Designing a minibinder against a cell wall hydrolase SleB domain-containing protein

The target is a cell wall hydrolase SleB domain-containing protein.

Target sequence: MTVSENDRDILTRTLWGEARGESLAGQIAVAWTICNRVNDGKSKSWWGEGYAGVCQKPYQFSCWNRNDPNFAYLSGARKIPFRELAQARIAADQVIDGKVPDPTGGATHYYATTMPKPPAWVKGAKQTLALGHHLFFKDVP

Starting binder sequence: MSPEVRAEARELRRLVAKSAGIKAGFIKAGKAYFSPSQQKKLDAKLAFVLSQPELTQEELLELLDEDADEYTEDELFYLRAAVIQAF

Predicted structure:
Amino acid sequence: MTVSENDRDILTRTLWGEARGESLAGQIAVAWTICNRVNDGKSKSWWGEGYAGVCQKPYQFSCWNRNDPNFAYLSGARKIPFRELAQARIAADQVIDGKVPDPTGGATHYYATTMPKPPAWVKGAKQTLALGHHLFFKDVP
Amino acid sequence: MSPEVRAEARELRRLVAKSAGIKAGFIKAGKAYFSPSQQKKLDAKLAFVLSQPELTQEELLELLDEDADEYTEDELFYLRAAVIQAF
């Protein structure tokens, strides 16, 4: 199945909301964690279906919450600067089209190093990558 | 060319080198982002700039920089990326 332009746009905007300050490599790593949720091998993933479903599932990515400061940008009410949107689009397309290998080793979770303390789920998970301002994890229980 | 434009050109060259598919995605993003009137203006500028067969990529970027005040920052970034992708 080809991935729709809507799915690509939603992933792009999610990368902007989650990783807009990161390098292209950092955005690719975040995109791969989302890709790994999309392609978890289940016909009906609890993560959601497709990139739009995964990205916009309630409580998965706070930038899609109506009260988040970035929601106006993600919804299109305010414009994301083209330079930032273009980098995020490149990262999204590279991952969706399988043009780059997964640098995260199959991670499904990450958290920002700026968090005051690690999320509870880190206990029992395996860290697979530290890149930019994110730590990436697989085998989350 | 200002240090900022030179740094941007370096970053764009790095991004474009990633794959041929990046060019297509970048063009699609631009077409979805800019209004029809902006696209007409940008297409006309690119047609003029890219019709300069004796100029190098850097000379074309300098030509864009001379007209910087006629464009928004978004438009300039798009134009520079398009020039870099043409070579």

All structures and outcomes here are computed by a structure prediction model, and none has been tested by experiment.

The first variant makes the binder edits Gly30→Val and Tyr33→Gln, and it ranks worse than the starting design. Both positions lie in helix 2. Gly30 only grazes target Phe82, but Tyr33 lies against target Lys79, Ile80, Phe82 and Leu85. It also hydrogen-bonds to the backbone of Ile80 and Phe82 and makes a backbone hydrogen bond with Lys79. Glutamine can form hydrogen bonds but has no ring, and valine adds bulk where there was no side chain. The variant cannot be placed reliably on the target, so its contacts are unknown.

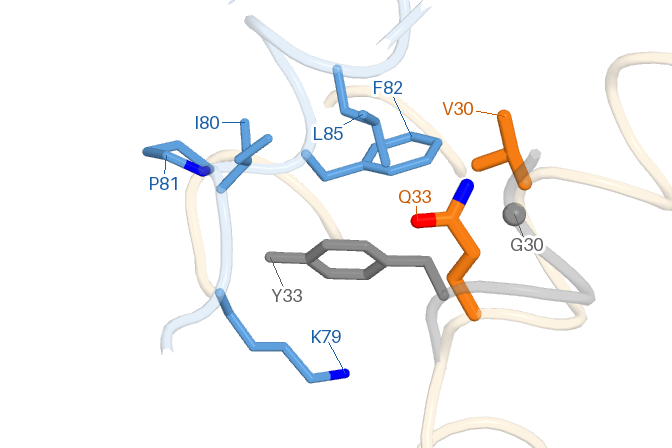
Tyr33→Gln and Gly30→Val are laid onto the starting pose near target Lys79, Phe82 and Leu85, with old side chains gray, new ones orange and target residues blue. These views use one predicted model apiece and draw its polar contacts as dashes; the text follows the consensus of the predictions, so the two can differ.

The next variant combines Gly30→Val, Tyr33→Gln and Glu73→Asp, and predicted binding is weaker than for the starting design. Binder Glu73, in helix 5, has no lasting contact with the target, and aspartate keeps its charge on a shorter side chain. That shortening does not rescue the other two edits, and the pose remains uncertain.

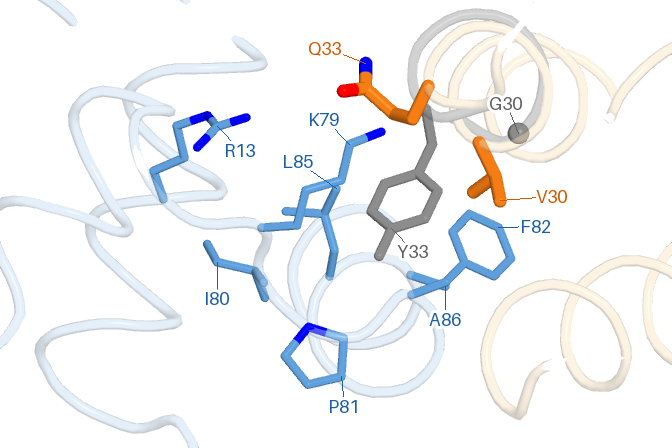
Tyr33→Gln and Gly30→Val are overlaid on the starting pose beside target Arg13, Phe82 and Leu85.

With Lys28→Tyr, Tyr33→Ile and Tyr78→Met, the design ranks lower. Binder Lys28, in helix 2, forms a salt bridge with target Glu5, which a neutral tyrosine cannot make. Isoleucine at 33 has no side-chain group for hydrogen bonding, and methionine at 78 removes a helix 5 ring that rests on target Phe82. Any of these losses could matter, and there is no dependable pose to tell them apart.

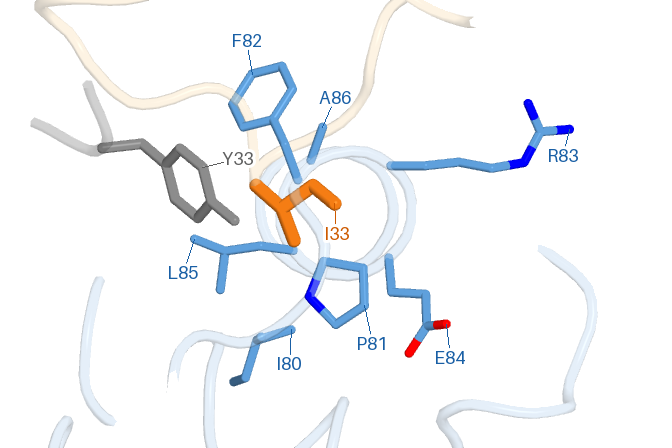
Tyr33→Ile is superimposed on the starting pose along target residues Ile80 to Ala86.

Pairing Ile22→Asp with Glu73→Asp makes the modelled interaction weaker. Binder Ile22 sits in the loop before helix 2 and leans on target Ile90 and Gln94. Aspartate replaces its hydrophobic surface with a short, charged side chain. The new contacts are unresolved, and the cost cannot be assigned to either edit alone.

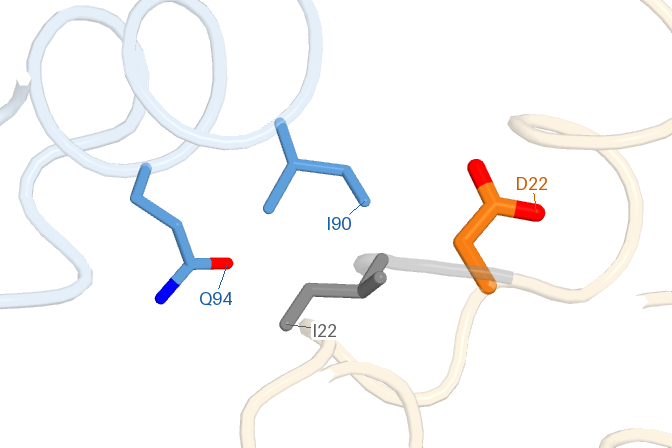
Ile22→Asp is set onto the starting pose next to target Ile90 and Gln94.

A variant carrying Ser2→Arg and Tyr33→Gln is less likely to bind, by the model. Ser2, near the binder's amino terminus, makes no consistent contact, so position 33 is the only part of the existing interface that changes. The model settles on no pose that would show what either new side chain does.

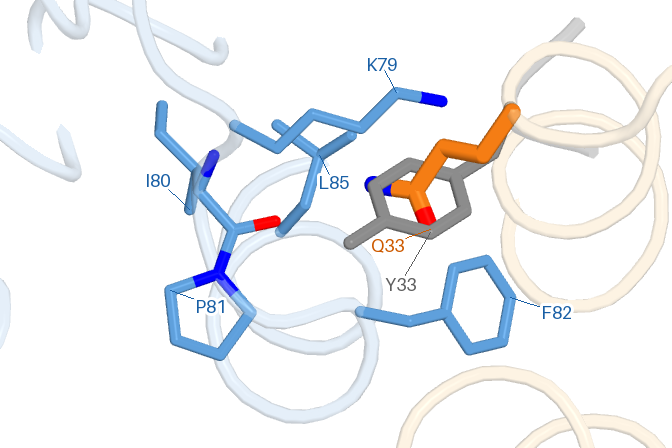
Tyr33→Gln is overlaid on the starting pose near target Lys79, Ile80 and Phe82.

Tyr33→Gln together with Glu73→Asp ranks far worse than the starting design. The tyrosine ring beside target Phe82 is removed again, and the binder's placement is unclear. The same pair loses less ground when Gly30→Val accompanies it, which suggests that the effect of these edits depends on the surrounding sequence.

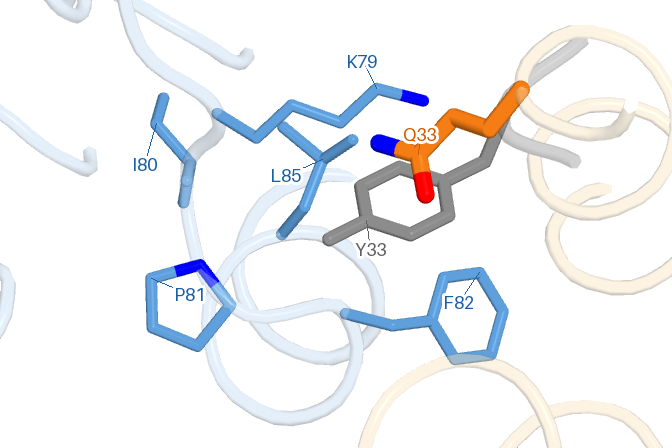
Tyr33→Gln is laid onto the starting pose beside target Ile80, Phe82 and Leu85.

For Ala7→Glu with Tyr33→Gln, predicted binding is much weaker. Binder Ala7, in helix 1, does not steadily touch the target. Glutamate there adds negative charge close to binder Glu8 and Glu11, which both form salt bridges with target Arg83. With no trustworthy pose, however, the contacts do not explain the size of the drop.

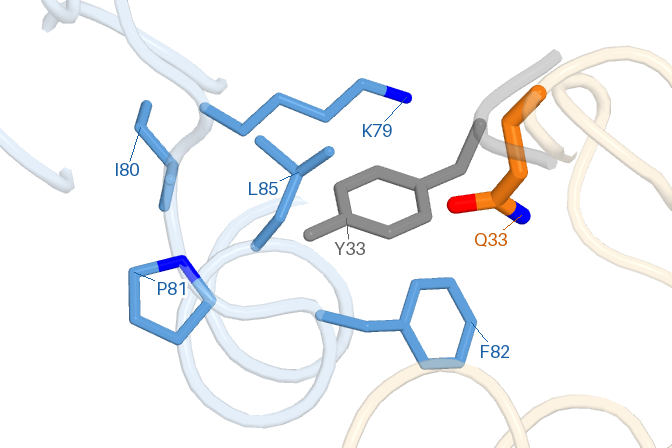
Target Lys79 to Phe82 and Leu85 are drawn around Tyr33→Gln, superimposed on the starting pose.

Combining Ile22→Asp, Gly30→Val and Tyr33→Gln gives a variant that ranks lower than the starting design. It alters two contact regions at once, one at target Ile90 and Gln94 and the other around target Phe82. Where the new side chains sit is uncertain, as is the share each has in the result.

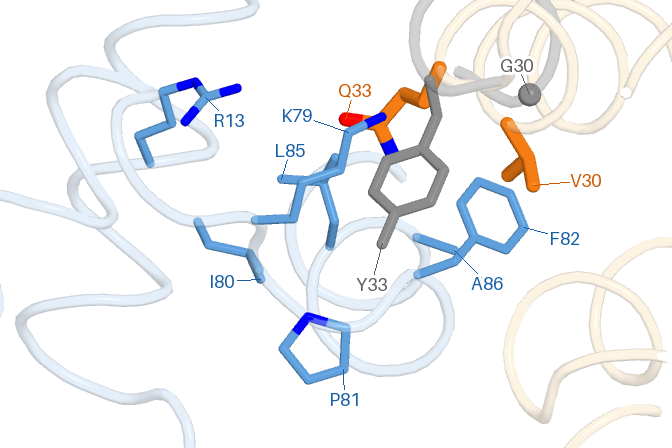
Tyr33→Gln and Gly30→Val are set onto the starting pose near target Arg13, Lys79, Phe82 and Ala86.

After Asp74→Ile and Tyr78→Thr, the modelled interaction gets much weaker. Both original helix 5 residues press against target Phe82, and Asp74 also hydrogen-bonds to its backbone. An isoleucine side chain cannot accept a hydrogen bond, and threonine offers far less surface than tyrosine. A poorer hold on Phe82 is a plausible cause, although no reliable pose confirms it.

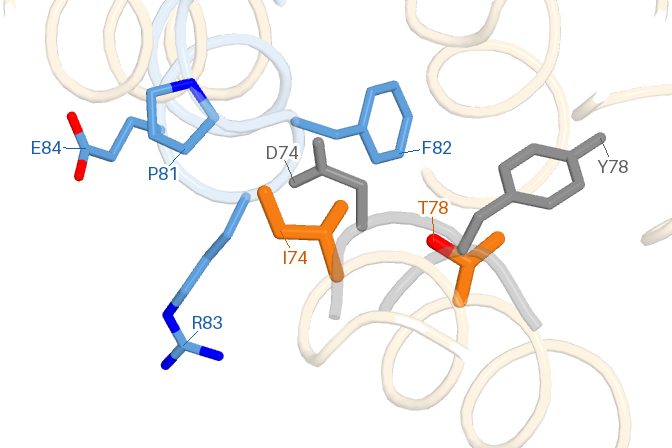
Asp74→Ile and Tyr78→Thr are overlaid on the starting pose beside target Pro81 to Glu84.

The variant with Phe26→Asn, Tyr33→Gln and Phe34→Tyr ranks far lower. Binder Phe26, in helix 2, covers a hydrophobic patch formed by target Phe82, Ala86 and Ile90, while Phe34, in the following loop, touches Phe82. Small, polar asparagine seems a poor match for that patch, and tyrosine adds a hydroxyl near a nonpolar contact. The model cannot position this binder with confidence, and no single edit is isolated.

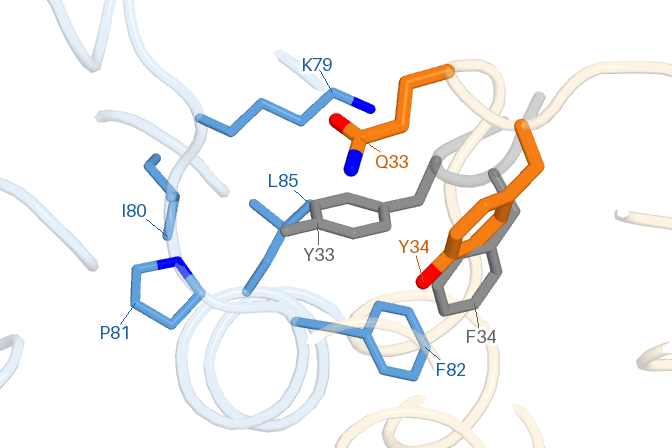
Tyr33→Gln and Phe34→Tyr are laid onto the starting pose near target Pro81, Phe82 and Leu85.

Tyr33→Val and Phe77→Gln leave the design much less likely to bind, by the model. Binder Phe77, in helix 5, lies against target Phe82 and Arg83, so the pair removes two aromatic rings from around Phe82. Lost packing may explain the result, though the new contacts are unknown. The starting sequence is still the best design so far.

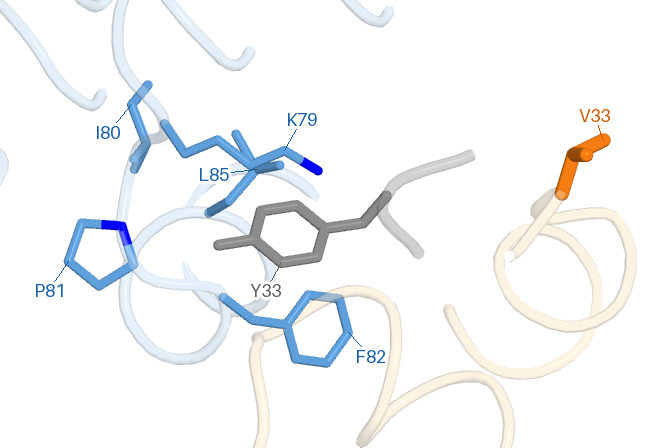
Tyr33→Val is superimposed on the starting pose beside target Lys79, Phe82 and Leu85.

With Ile22→Asp and Tyr33→Gln, the design ranks far better. It becomes the best design so far, and both edits are carried forward. The binder shifts on the target, and Asp22 makes no lasting contact where isoleucine touched target Ile90 and Gln94. Gln33 keeps the packing against target Lys79 and Leu85 and the hydrogen bonds with Lys79 and the Ile80 backbone. It gives up the contacts with Phe82 but adds a hydrogen bond to target Arg13, a role that suits its polar amide. Elsewhere, binder Lys18 gains a backbone hydrogen bond with target Gln94, and binder Phe26 reaches target Arg89.

Each edit has already appeared in lower-ranking variants, so the gain probably comes from the two together allowing the shifted pose. The earlier variant with this pair plus Gly30→Val ranks below the start, so valine at 30 is unfavorable in this exact sequence.

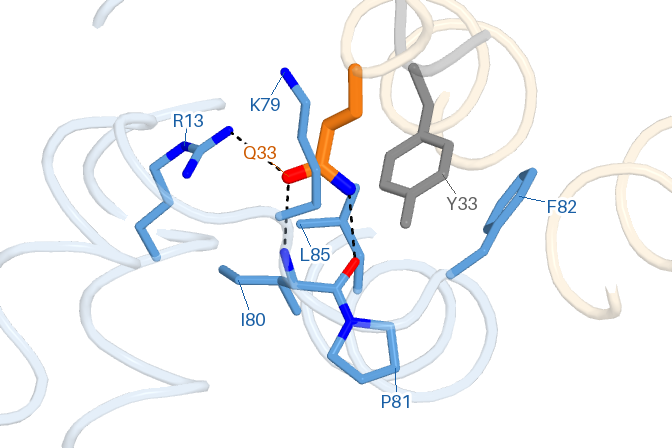
Tyr33→Gln is shown with target Arg13, Lys79, Ile80, Phe82 and Leu85.

Asp74→Val and Phe77→Thr make predicted binding much weaker than for the best design so far. In that design, binder Asp74 touches target Pro81 and Phe82 and hydrogen-bonds to the Phe82 backbone, while binder Phe77 rests on Phe82 and Arg83. Valine lacks the hydrogen-bond acceptor, threonine lacks the ring, and no clear pose emerges. This second large loss from editing Asp74 with a neighboring aromatic suggests that this face of helix 5 anchors the binder.

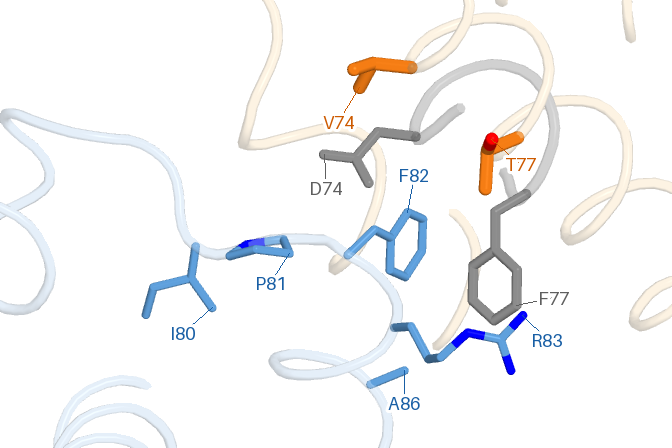
Phe77→Thr and Asp74→Val are overlaid on the earlier design's pose near target Pro81, Phe82 and Arg83.

A variant with Glu11→Arg, Gly25→Arg and Gln38→Glu ranks far worse. Binder Glu11 forms a salt bridge with target Arg83, so reversing its charge may turn attraction into repulsion. Gly25, in helix 2, just brushes target Arg89 and Asp93, where a long arginine could be crowded. Gln38, in helix 3, has no regular partner on the target. These reasons are tentative because the variant's placement is unresolved.

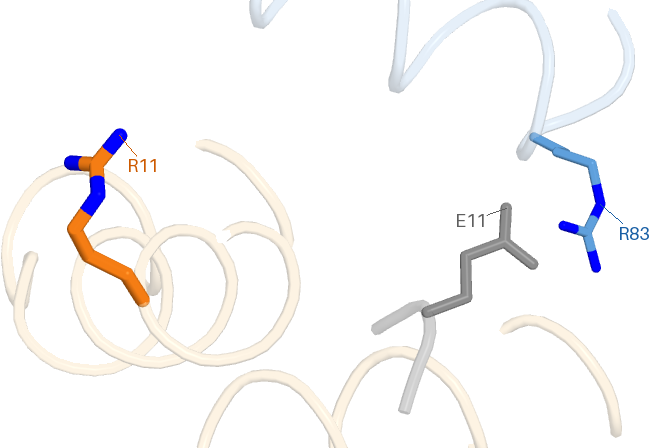
Glu11→Arg is set onto the earlier design's pose beside target Arg83.

With Ser2→Arg, Gly30→Val and Glu73→Asp, the modelled interaction gets stronger, and all three edits are carried forward in the best design so far. Gly30 only skims target Phe82 and Leu85, whereas Val30 sets a hydrophobic side chain against Phe82. Binder Gln33 and Phe34 also pick up contact with Phe82, and binder Ala29 meets Leu85. In exchange, binder Phe26 leaves Phe82, Lys28 loses its salt bridge with target Glu5, and Gln33 loses its hydrogen bond to target Arg13.

The rearranged packing may help, but valine cannot take the credit alone. Without Arg2 and Asp73, this is the same three-edit variant that ranks below the starting design. Neither residue steadily touches the target, so the contacts do not explain the difference they make.

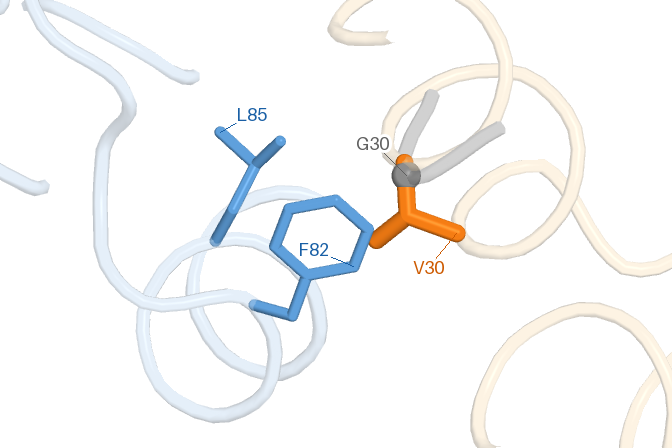
Gly30→Val is shown next to target Phe82 and Leu85.

Lys18→Ser, Phe26→His and Val30→Gly give a design that is far less likely to bind, by the model. Binder Lys18, in helix 1, lies against target Leu24 and has a backbone hydrogen bond with Gln94, while binder Phe26 covers target Ala86, Arg89 and Ile90. Serine is much shorter than lysine, histidine is more polar than phenylalanine, and glycine removes the side chain touching target Phe82. Packing may suffer at all three sites, but the pose is too uncertain to say.

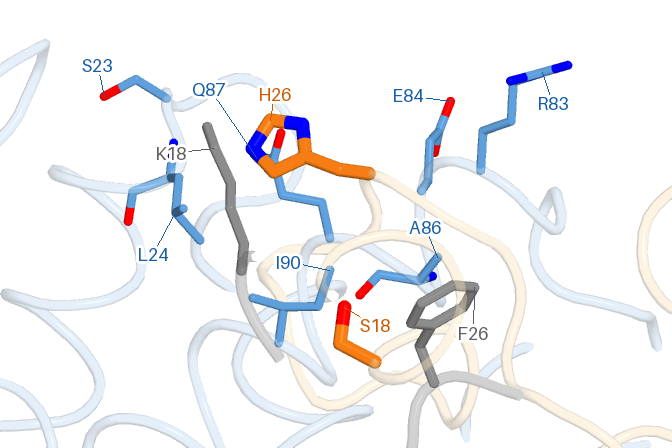
Phe26→His and Lys18→Ser are laid onto the earlier design's pose near target Leu24, Ala86 and Ile90.

The combination of Ala20→Lys, Lys28→Gln and Phe77→Ile ranks far lower than the best design so far. Ala20, in a binder loop, fits against target Asp97 and Lys99, but the longer Lys20 touches target Gln94 instead, perhaps because of its size or repulsion from Lys99. Gln28 hardly reaches target Glu5, on which Lys28 rests. Ile77 keeps the contact with target Phe82 but loses Arg83. Binder Glu11 gains packing against Arg83, while binder Gln33 loses its packing with target Ile80 and Phe82. The cost may therefore be spread across the interface.

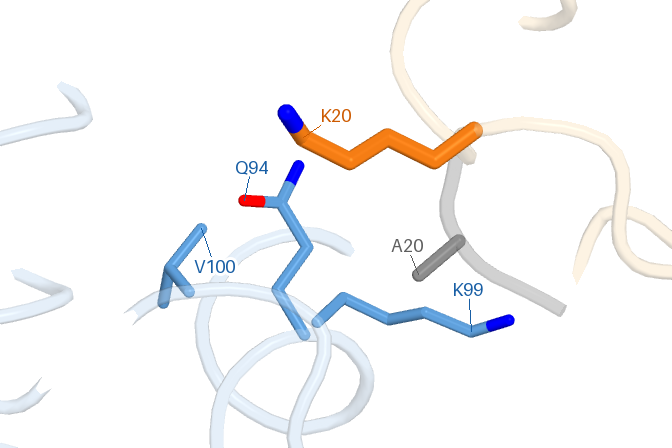
Ala20→Lys is shown near target Gln94, Lys99 and Val100, with the old binder laid onto the new pose.

For Ala20→Ser, Gly25→Glu and Phe26→Val, predicted binding is much weaker. Serine adds a hydroxyl where alanine meets target Asp97 and Lys99. Glutamate brings bulk and negative charge near target Arg89 and Asp93, and valine is probably too small to span target Ala86, Arg89 and Ile90 as the ring does. The new contacts cannot be established, but every variant that replaces binder Phe26 suffers a large drop, always alongside other edits.

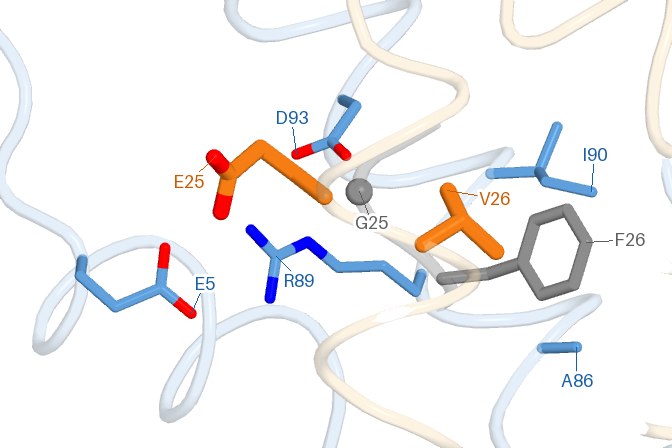
Phe26→Val and Gly25→Glu are shown with target Ala86, Arg89, Ile90 and Asp93.

The best design overall carries Ser2→Arg, Ile22→Asp, Gly30→Val, Tyr33→Gln and Glu73→Asp. It ranks far better than the starting design, and its interface is predicted with confidence.

Final binder sequence: MRPEVRAEARELRRLVAKSAGDKAGFIKAVKAQFSPSQQKKLDAKLAFVLSQPELTQEELLELLDEDADEYTDDELFYLRAAVIQAF

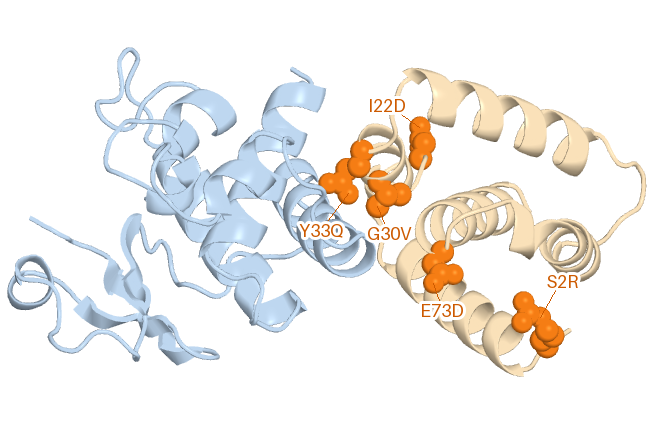
The whole final complex is shown with the target pale blue, the binder pale orange and the side chains that differ from the start as orange spheres.

The predictions favor a binder that surrounds target Phe82, here with Val30, Phe34, Asp74 and Phe77. They favor keeping a short, polar aspartate at 74 and an aromatic ring at 77 that also reaches target Arg83. Along the same target helix, they favor a large hydrophobic residue at binder position 26 over Ala86, Arg89 and Ile90, supported by binder Leu15 and Ala29. Glutamine at 33 can both pack and hydrogen-bond to the target Ile80 backbone, but it appears in improved designs only with Asp22. Likewise, Val30 appears in an improved design only when Arg2 and Asp73 join that pair.

Around this core, the favored design keeps acidic residues in helix 1, with Glu8 pairing with target Arg83. It places Lys18 by target Leu24 and Gln94, Lys28 by target Glu5, and small residues at binder positions 20 and 25. The predictions argue against shrinking the rings at 26 and 77 or making them polar, putting a hydrophobic residue at 74, reversing the charge at 11, and adding long charged side chains at 20 or 25. Because every variant combines edits, each of these preferences is an inference that may depend on the rest of the sequence.